# Side-chain edits in a minibinder against an AIG2-like protein

The target was the gamma-glutamylcyclotransferase AIG2-like domain-containing protein from Gammaproteobacteria.

Target sequence: MKYFAYGSNMSVVRLKERAPSVDKIGVFMLKGHQLRFHKVGKDGSGKCDAYQTTNKDDKLFGALFEITEADKKVLDRVEGLGDGYEEKVVTVKNDSGDVFAALMYYATCTDPSLKPFSWYLNHVVVGAKETNVPAQYLELIQSTQSVDDPDPNRDAKQRAMYR

Starting binder sequence: MFGKDKLEVVVEYDPETETTTKFVLEKDKNGEPRKYIVTKDKDGKEKRNPADLTEKQMIKMILHVYRNQGLSKEELKKLEKELKKFFKKLKQ

Predicted complex (target, then binder):
Amino acid sequence: MKYFAYGSNMSVVRLKERAPSVDKIGVFMLKGHQLRFHKVGKDGSGKCDAYQTTNKDDKLFGALFEITEADKKVLDRVEGLGDGYEEKVVTVKNDSGDVFAALMYYATCTDPSLKPFSWYLNHVVVGAKETNVPAQYLELIQSTQSVDDPDPNRDAKQRAMYR
Amino acid sequence: MFGKDKLEVVVEYDPETETTTKFVLEKDKNGEPRKYIVTKDKDGKEKRNPADLTEKQMIKMILHVYRNQGLSKEELKKLEKELKKFFKKLKQ
Repeated sequence: MKYFAYGSNMSVVRLKERAPSVDKIGVFMLKGHQLRFHKVGKDGSGKCDAYQTTNKDDKLFGALFEITEADKKVLDRVEGLGDGYEEKVVTVKNDSGDVFAALMYYATCTDPSLKPFSWYLNHVVVGAKETNVPAQYLELIQSTQSVDDPDPNRDAKQRAMYR
Repeated sequence: MFGKDKLEVVVEYDPETETTTKFVLEKDKNGEPRKYIVTKDKDGKEKRNPADLTEKQMIKMILHVYRNQGLSKEELKKLEKELKKFFKKLKQ
């Protein structure tokens, strides 16, 4: 099945820890959405959301993956499907005009005052680079205001996978 | 949208590229239900890509499309029942 990731799951390094059979198809775009870091994280930080807007010309970029049903069940559990995230089917397209139906998580519990931890933003930046999103889109991600995690052991652990 | 063994839903129109995107369910020559995302651009060029969706995922997608078009909660409940009935008959 097709899975569209736009946040920390864009990185294959990180995604394979949860979905070992994942296969990356490429960079795709979703219309009518904007990337936001306003999903309420259990650690008190902001996480990514594909925020649906009223402007159909808004664009959100991400990676399209092929995943198994077994990997989908694991992702549903670790993403907290029904507990801060829900799923929907979206249509995503590449520069060649190929369009696919894909599963996507979106936030159901949001707080716009939240900021991501810097290690979480790093996951999104690494994944965006791996995915080869447009340069201006990468710059918007990199300009996101973040805060340092008060737990230095968690910060170190989260960064260690890219060494 | 409904035919005897066919379902067709306009999912999106992109005015920048003048491209229509449809979800299509139809039986193949062997009677097997097949699902596609089909695009048609301004020049009439079509592309068809398989849509690997469960029945639950298809119903949810279709309901989201019609909710965005302004169907009421009661209209969406009726549509959901009709879709479940269609899929039940499709398996016969």

All structures and outcomes described here were computed from predicted models of the interface, and none was measured.

## 1. Mutant E12M

E12M, in the binder's first strand, was predicted to bind worse than the starting design. Glu12 had hydrogen-bonded to target Thr91, which methionine only grazed, and binder Asp14 lost its packing against target Lys31. This polar patch probably favored a carboxylate over a hydrophobic side chain.

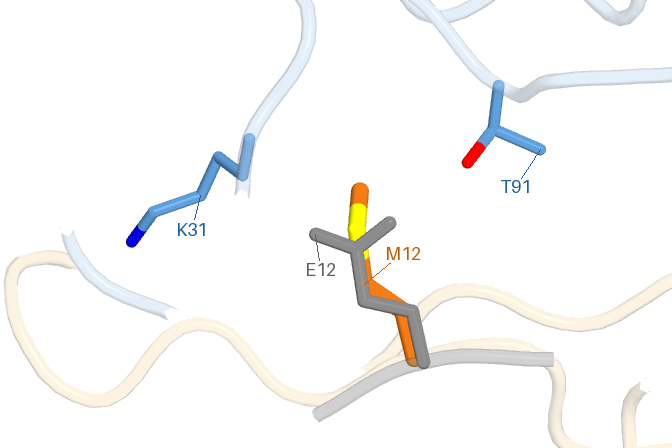
E12M beside target Lys31 and Thr91, with the old side chain gray, the new one orange and target residues blue. Each close-up shows one of several predicted models, with close polar atoms joined by dashes; only those that persist from model to model count as bonds in the text.

## 2. Mutant K60R

K60R, in the binder's first helix, was expected to leave affinity about unchanged. A hydrogen bond to the backbone of target Glu87 gave way to a salt bridge with the same residue, apparently an even exchange. The starting design remained the baseline.

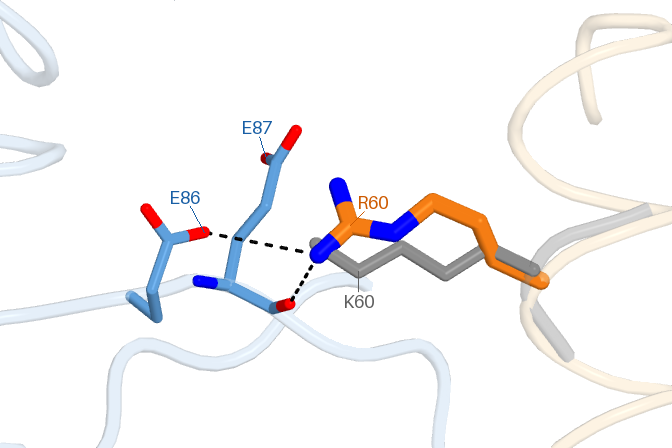
K60R with target Glu86 and Glu87.

## 3. Mutant P33I

P33I, in the binder's third strand, was expected to help and entered the baseline. Neither residue made a lasting contact with the target, so the interface did not explain the gain. Isoleucine may have suited the strand better, since it favors extended conformations and has the backbone amide hydrogen that proline lacks.

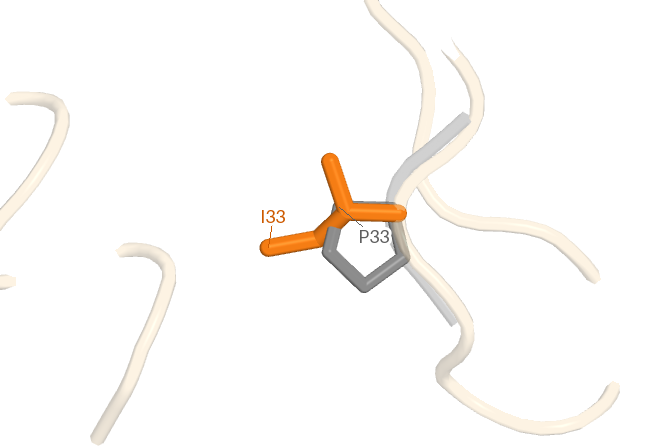
P33I, with no target residue near enough to be drawn.

## 4. Mutant E12W/M61R

Together, E12W and M61R were expected to reduce affinity sharply. In the baseline, binder Glu12 engaged target Thr91 and also formed a salt bridge with Lys93, while Met61 of the binder's first helix rested against target Val89. The mutant could not be placed reliably. Either losing the acid or putting a charge beside valine could have been responsible.

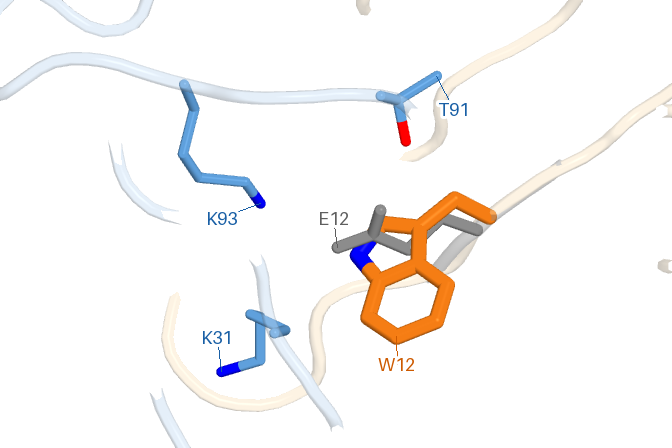
E12W laid onto the earlier design's pose, with target Lys31, Thr91 and Lys93.

## 5. Mutant E12R/K60A

The binder carrying E12R and K60A was predicted to bind far worse, and its position on the target was uncertain. Binder Lys60 had only brushed target Glu86 and Glu87 in this baseline. Charge reversal beside target Lys93 was therefore the likelier cause, although the edits were not separated.

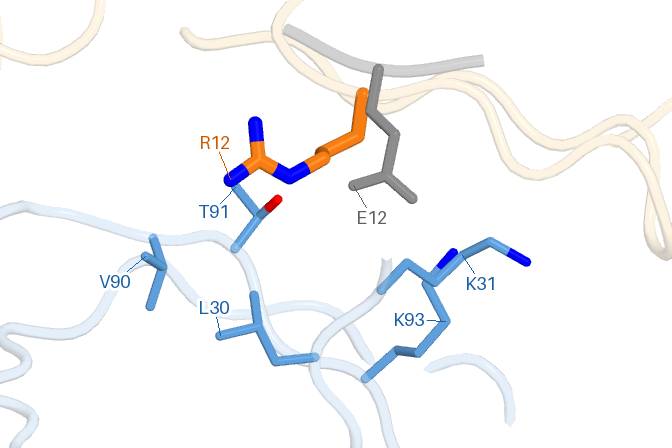
E12R superimposed on the earlier pose, near target Lys31, Thr91 and Lys93.

## 6. Mutant E16A

E16A, in a binder loop, was expected neither to help nor to hurt, and was not kept. Glu16 had lain near the like charge of target Asp57, whereas alanine made no persistent contact. Binder Glu12 gained a salt bridge to target Lys31, without evident net benefit.

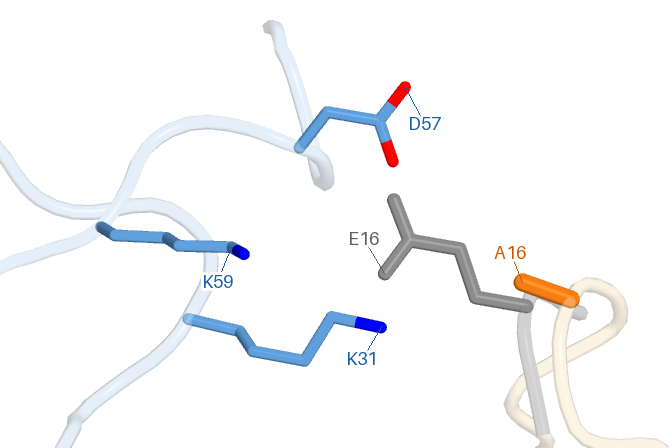
E16A with target Lys31, Asp57 and Lys59.

## 7. Mutant E16G

With E16G, predicted binding again matched the baseline, which was retained. Glycine likewise removed the charge near target Asp57 and formed no stable contact, suggesting that this loop side chain contributed little.

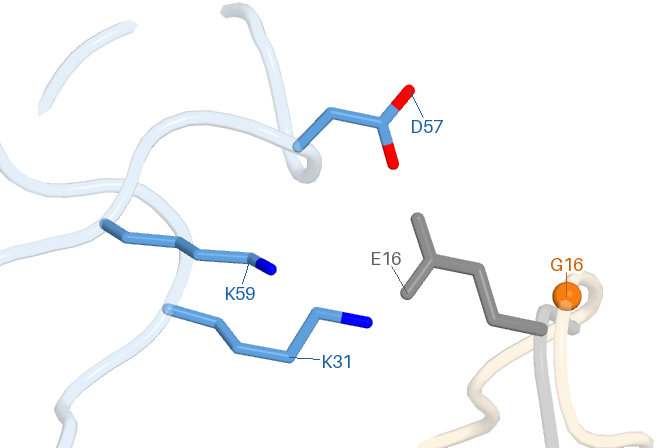
E16G near target Lys31, Asp57 and Lys59.

## 8. Mutant M61Q

M61Q was expected to hurt greatly. Glutamine still lay against target Val89, as methionine had, so the contacts alone did not account for the loss. Because the side chains are similar in size, the probable cost was burying a polar amide against a surface that offered it no hydrogen bond.

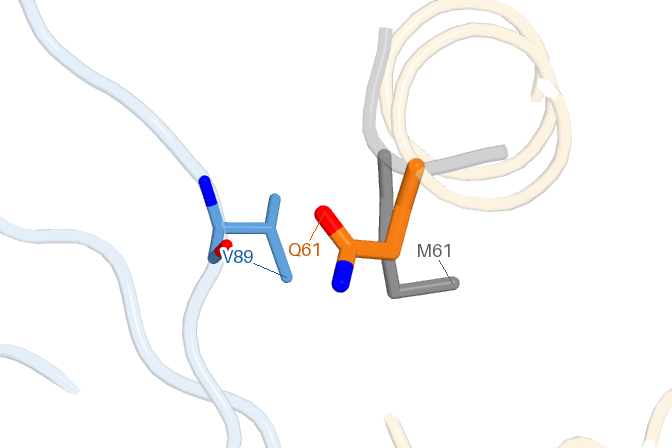
M61Q with target Val89.

## 9. Mutant I37V/L53R

Combining I37V with L53R was expected to reduce affinity severely. Ile37, in the binder's third strand, had covered target Val99 and Ala101, and Leu53, in a binder loop, had met target Val89 and Ala101. No dependable arrangement emerged for the mutant. A shorter side chain and a new charge could each have disrupted this hydrophobic patch.

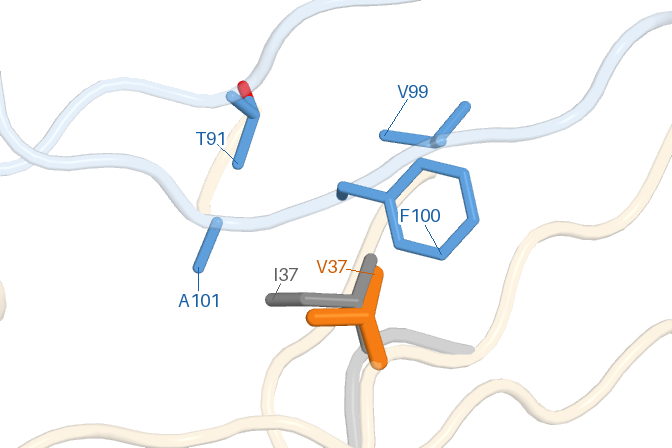
I37V laid onto the earlier pose, near target Val99, Phe100 and Ala101.

## 10. Mutant I37W/K47W

The I37W and K47W mutant was predicted to bind much worse. Trp37 contacted target Val89 and Ala101, leaving Val99. In the binder's fourth strand, Trp47 lost lysine's salt bridge to target Asp98 and hydrogen bond to the Ser96 backbone. Binder His64 gained packing against target Lys88, while binder Asp52 lost its hydrogen bond to the backbone of target Met1, suggesting that the added bulk had shifted the binder.

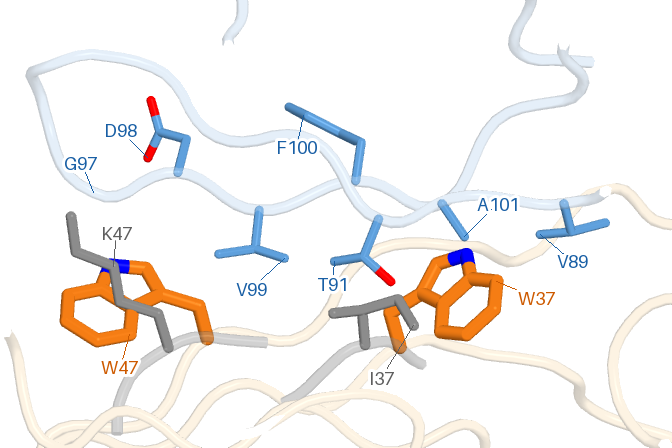
I37W and K47W with target residues including Val89, Asp98, Val99 and Ala101.

## 11. Mutant E12D/T21K

E12D with T21K was expected to hurt substantially, and the binding geometry was unresolved. Aspartate kept the charge of binder Glu12 but may have been too short to reach target Thr91 and Lys93. Alternatively, lysine may have fitted poorly in the binder's second strand, where Thr21 had lightly touched target Val99.

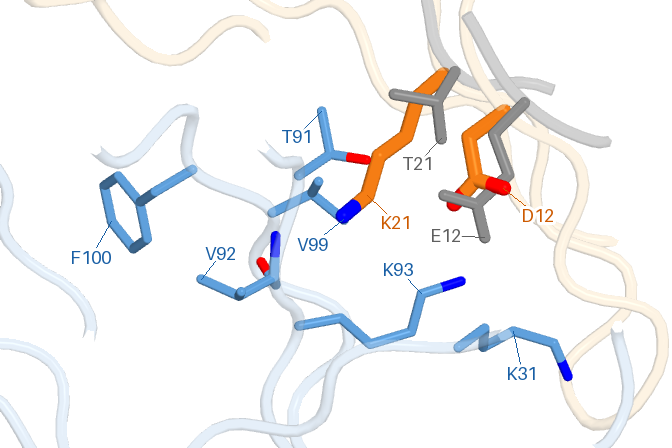
E12D and T21K overlaid on the earlier pose, near target Lys31, Thr91, Lys93 and Val99.

## 12. Mutant E12Q/E16Y

E12Q and E16Y were together expected to reduce affinity. Gln12 merely skimmed target Lys31 and Thr91, losing the hydrogen bond to Thr91 and the salt bridge to Lys93, while Tyr16 found no steady partner. Since binder position 16 had tolerated other edits, the missing charge at position 12 was the more plausible cause.

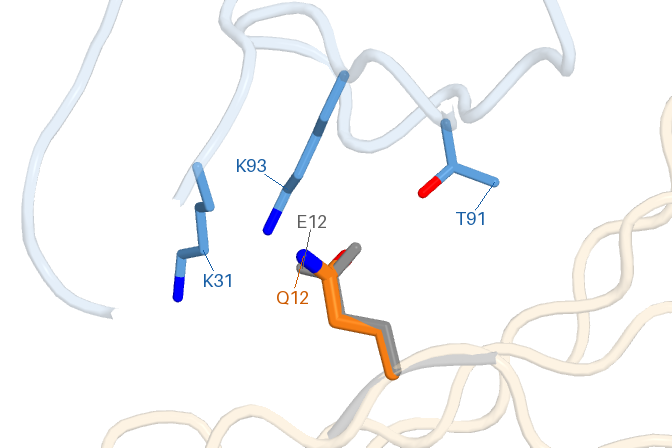
E12Q with target Lys31, Thr91 and Lys93.

## 13. Mutant E12R/I37V

With E12R and I37V, the design was predicted to bind far worse and had no trustworthy placement. Arginine may have repelled target Lys93, and valine may have covered target Val99 and Ala101 less fully. Both edits had appeared in other unfavorable pairs, but neither had been examined alone.

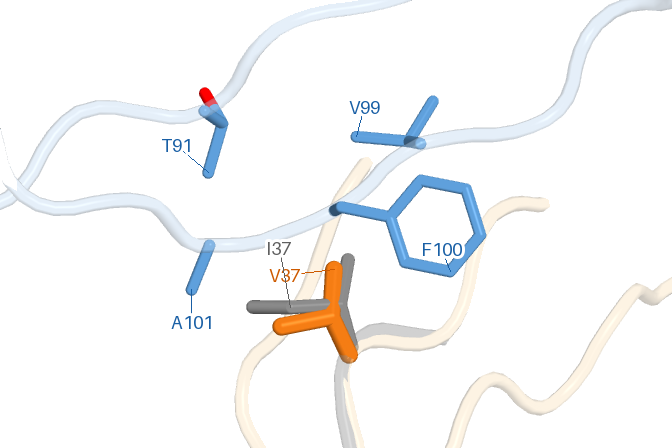
I37V superimposed on the earlier pose, with target Thr91, Val99, Phe100 and Ala101.

## 14. Mutant T21K/N68Q

Pairing T21K with N68Q was expected to hurt severely, leaving the binder's placement in doubt. Binder Thr21 and Asn68, the latter in the first helix, had made only glancing contact with target Val99 and Gln52, respectively, which hardly explained so large a loss. The recurrence of T21K cast suspicion on the lysine without isolating it.

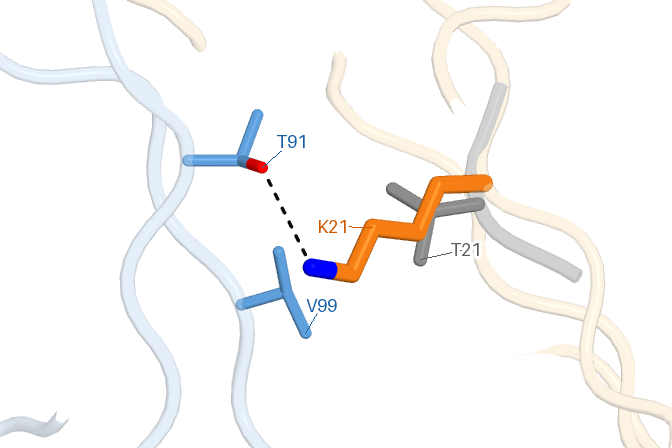
T21K with target Thr91 and Val99.

## 15. Mutant M61F/L71A

M61F with L71A was expected to enhance affinity, and both edits joined the baseline. Phe61 kept methionine's packing against target Val89 and extended it to Thr91, whereas binder loop position 71 had no lasting contact before or after. Binder Glu12 gained a salt bridge to target Lys31, and binder Asn68 a hydrogen bond to target Gln52. Binder Glu16 no longer lay near target Asp57, though binder Leu53 lost its packing against target Ala101. Broader hydrophobic coverage by the ring was a reasonable explanation, but L71A may also have contributed.

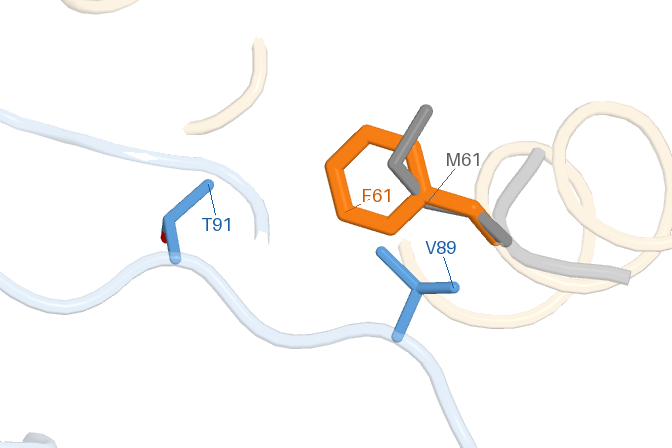
M61F with target Val89 and Thr91.

## 16. Mutant V11F/L53F

The V11F and L53F mutant was predicted to bind much worse than the new baseline. Phe11, in the binder's first strand, pressed against target Thr91, which valine had scarcely reached. Phe53 spread from target Val89 to Met1, Ala101, Ala102 and Leu103 as well. However, binder Gln57 lost its packing against target Leu103, and binder Asp52 left both target Met1 and the like-charged Glu66. The rings seemed to gain contacts by displacing their neighbors.

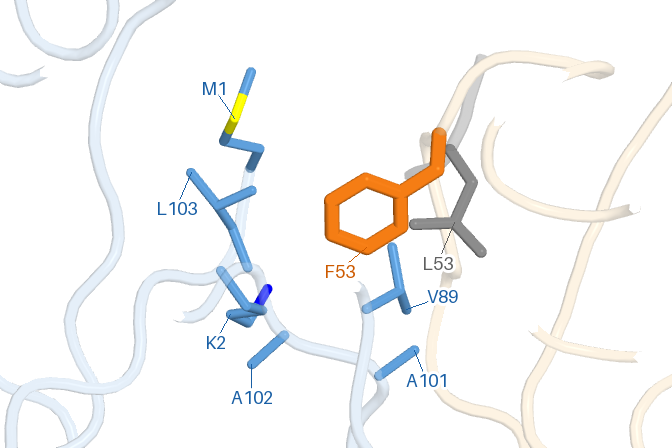
L53F among target Met1, Val89, Ala101, Ala102 and Leu103.

## 17. Mutant D14P/N49D

D14P and N49D were expected to reduce affinity greatly, and no reliable complex was obtained. Asp14, in the binder's first strand, had formed salt bridges with target Lys31 and Lys93. Asn49, in its fourth strand, had hydrogen-bonded to the backbone of target Val99 and leaned on Phe100. Proline removed a charge and may have distorted the strand, while aspartate lacked asparagine's hydrogen-bond donor. Either could have mattered.

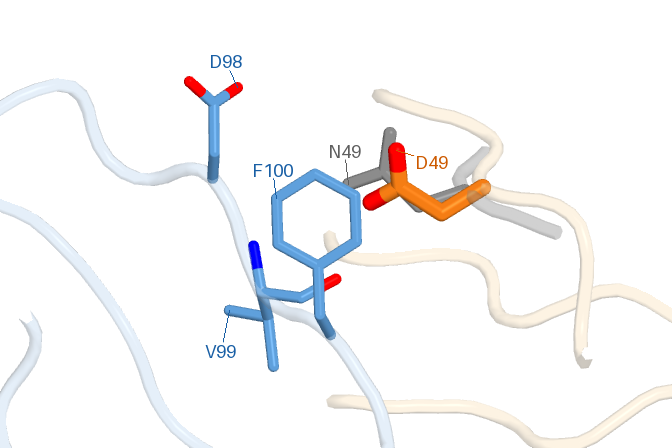
N49D laid onto the earlier pose, with target Asp98, Val99 and Phe100.

## 18. Mutant D52I/H64D

With D52I and H64D, the design was predicted to bind better, and both edits were kept. Ile52, in a binder loop, preserved the contact with target Met1 while removing a negative charge near target Glu66. Position 64, in the binder's first helix, only grazed target Lys88 with either residue. Relieved repulsion and a nonpolar partner for methionine could explain the gain, although Asp64 may have added a weak attraction to the lysine.

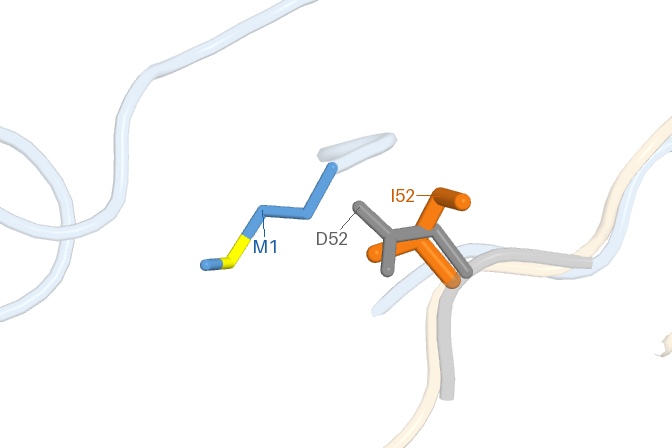
D52I with target Met1.

## The resulting design and the target's preferences

The best design carried P33I, D52I, M61F, H64D and L71A, and was predicted to bind far better than the starting design.

Final binder sequence: MFGKDKLEVVVEYDPETETTTKFVLEKDKNGEIRKYIVTKDKDGKEKRNPAILTEKQMIKFILDVYRNQGASKEELKKLEKELKKFFKKLKQ

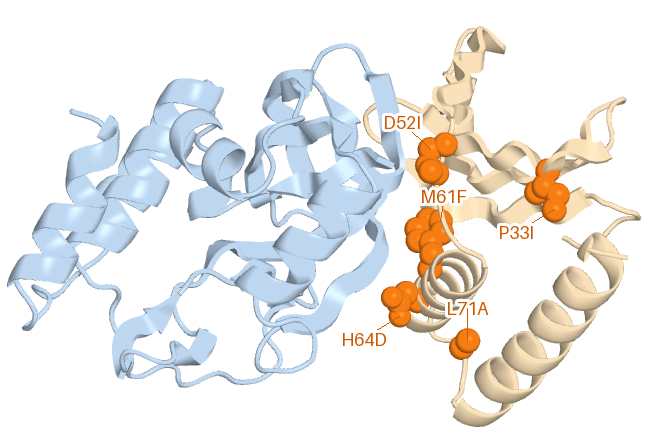
The whole final complex, with the target pale blue, the binder pale orange and side chains that differ from the start as orange spheres.

The predictions favored a fitted hydrophobic surface over the target's strands. Binder Ile37 covered target Val99 and Ala101, supported by Thr39 at Val99, while binder Leu53 and Phe61 met target Val89. Position 61 appeared to need a nonpolar side chain. Phenylalanine there and isoleucine at position 52, facing target Met1, each belonged to a favorable pair of edits, whereas Ile33 was expected to help on its own, away from the interface.

Around this center, the models favored complementary charges: binder Glu12 and Asp14 opposite target Lys31 and Lys93, and binder Lys47 opposite target Asp98. The amides of binder Asn49, Gln57 and Asn68 supplied hydrogen bonds to the target's Val99 backbone, Glu87 and Gln52, respectively.

The predictions disfavored every mutant that replaced binder Glu12, as well as polar residues at position 61. On the weaker evidence of paired edits, they also argued against lysine at binder position 21, arginine at 53, and large aromatic rings at 11, 37, 47 or 53, even where these added contacts.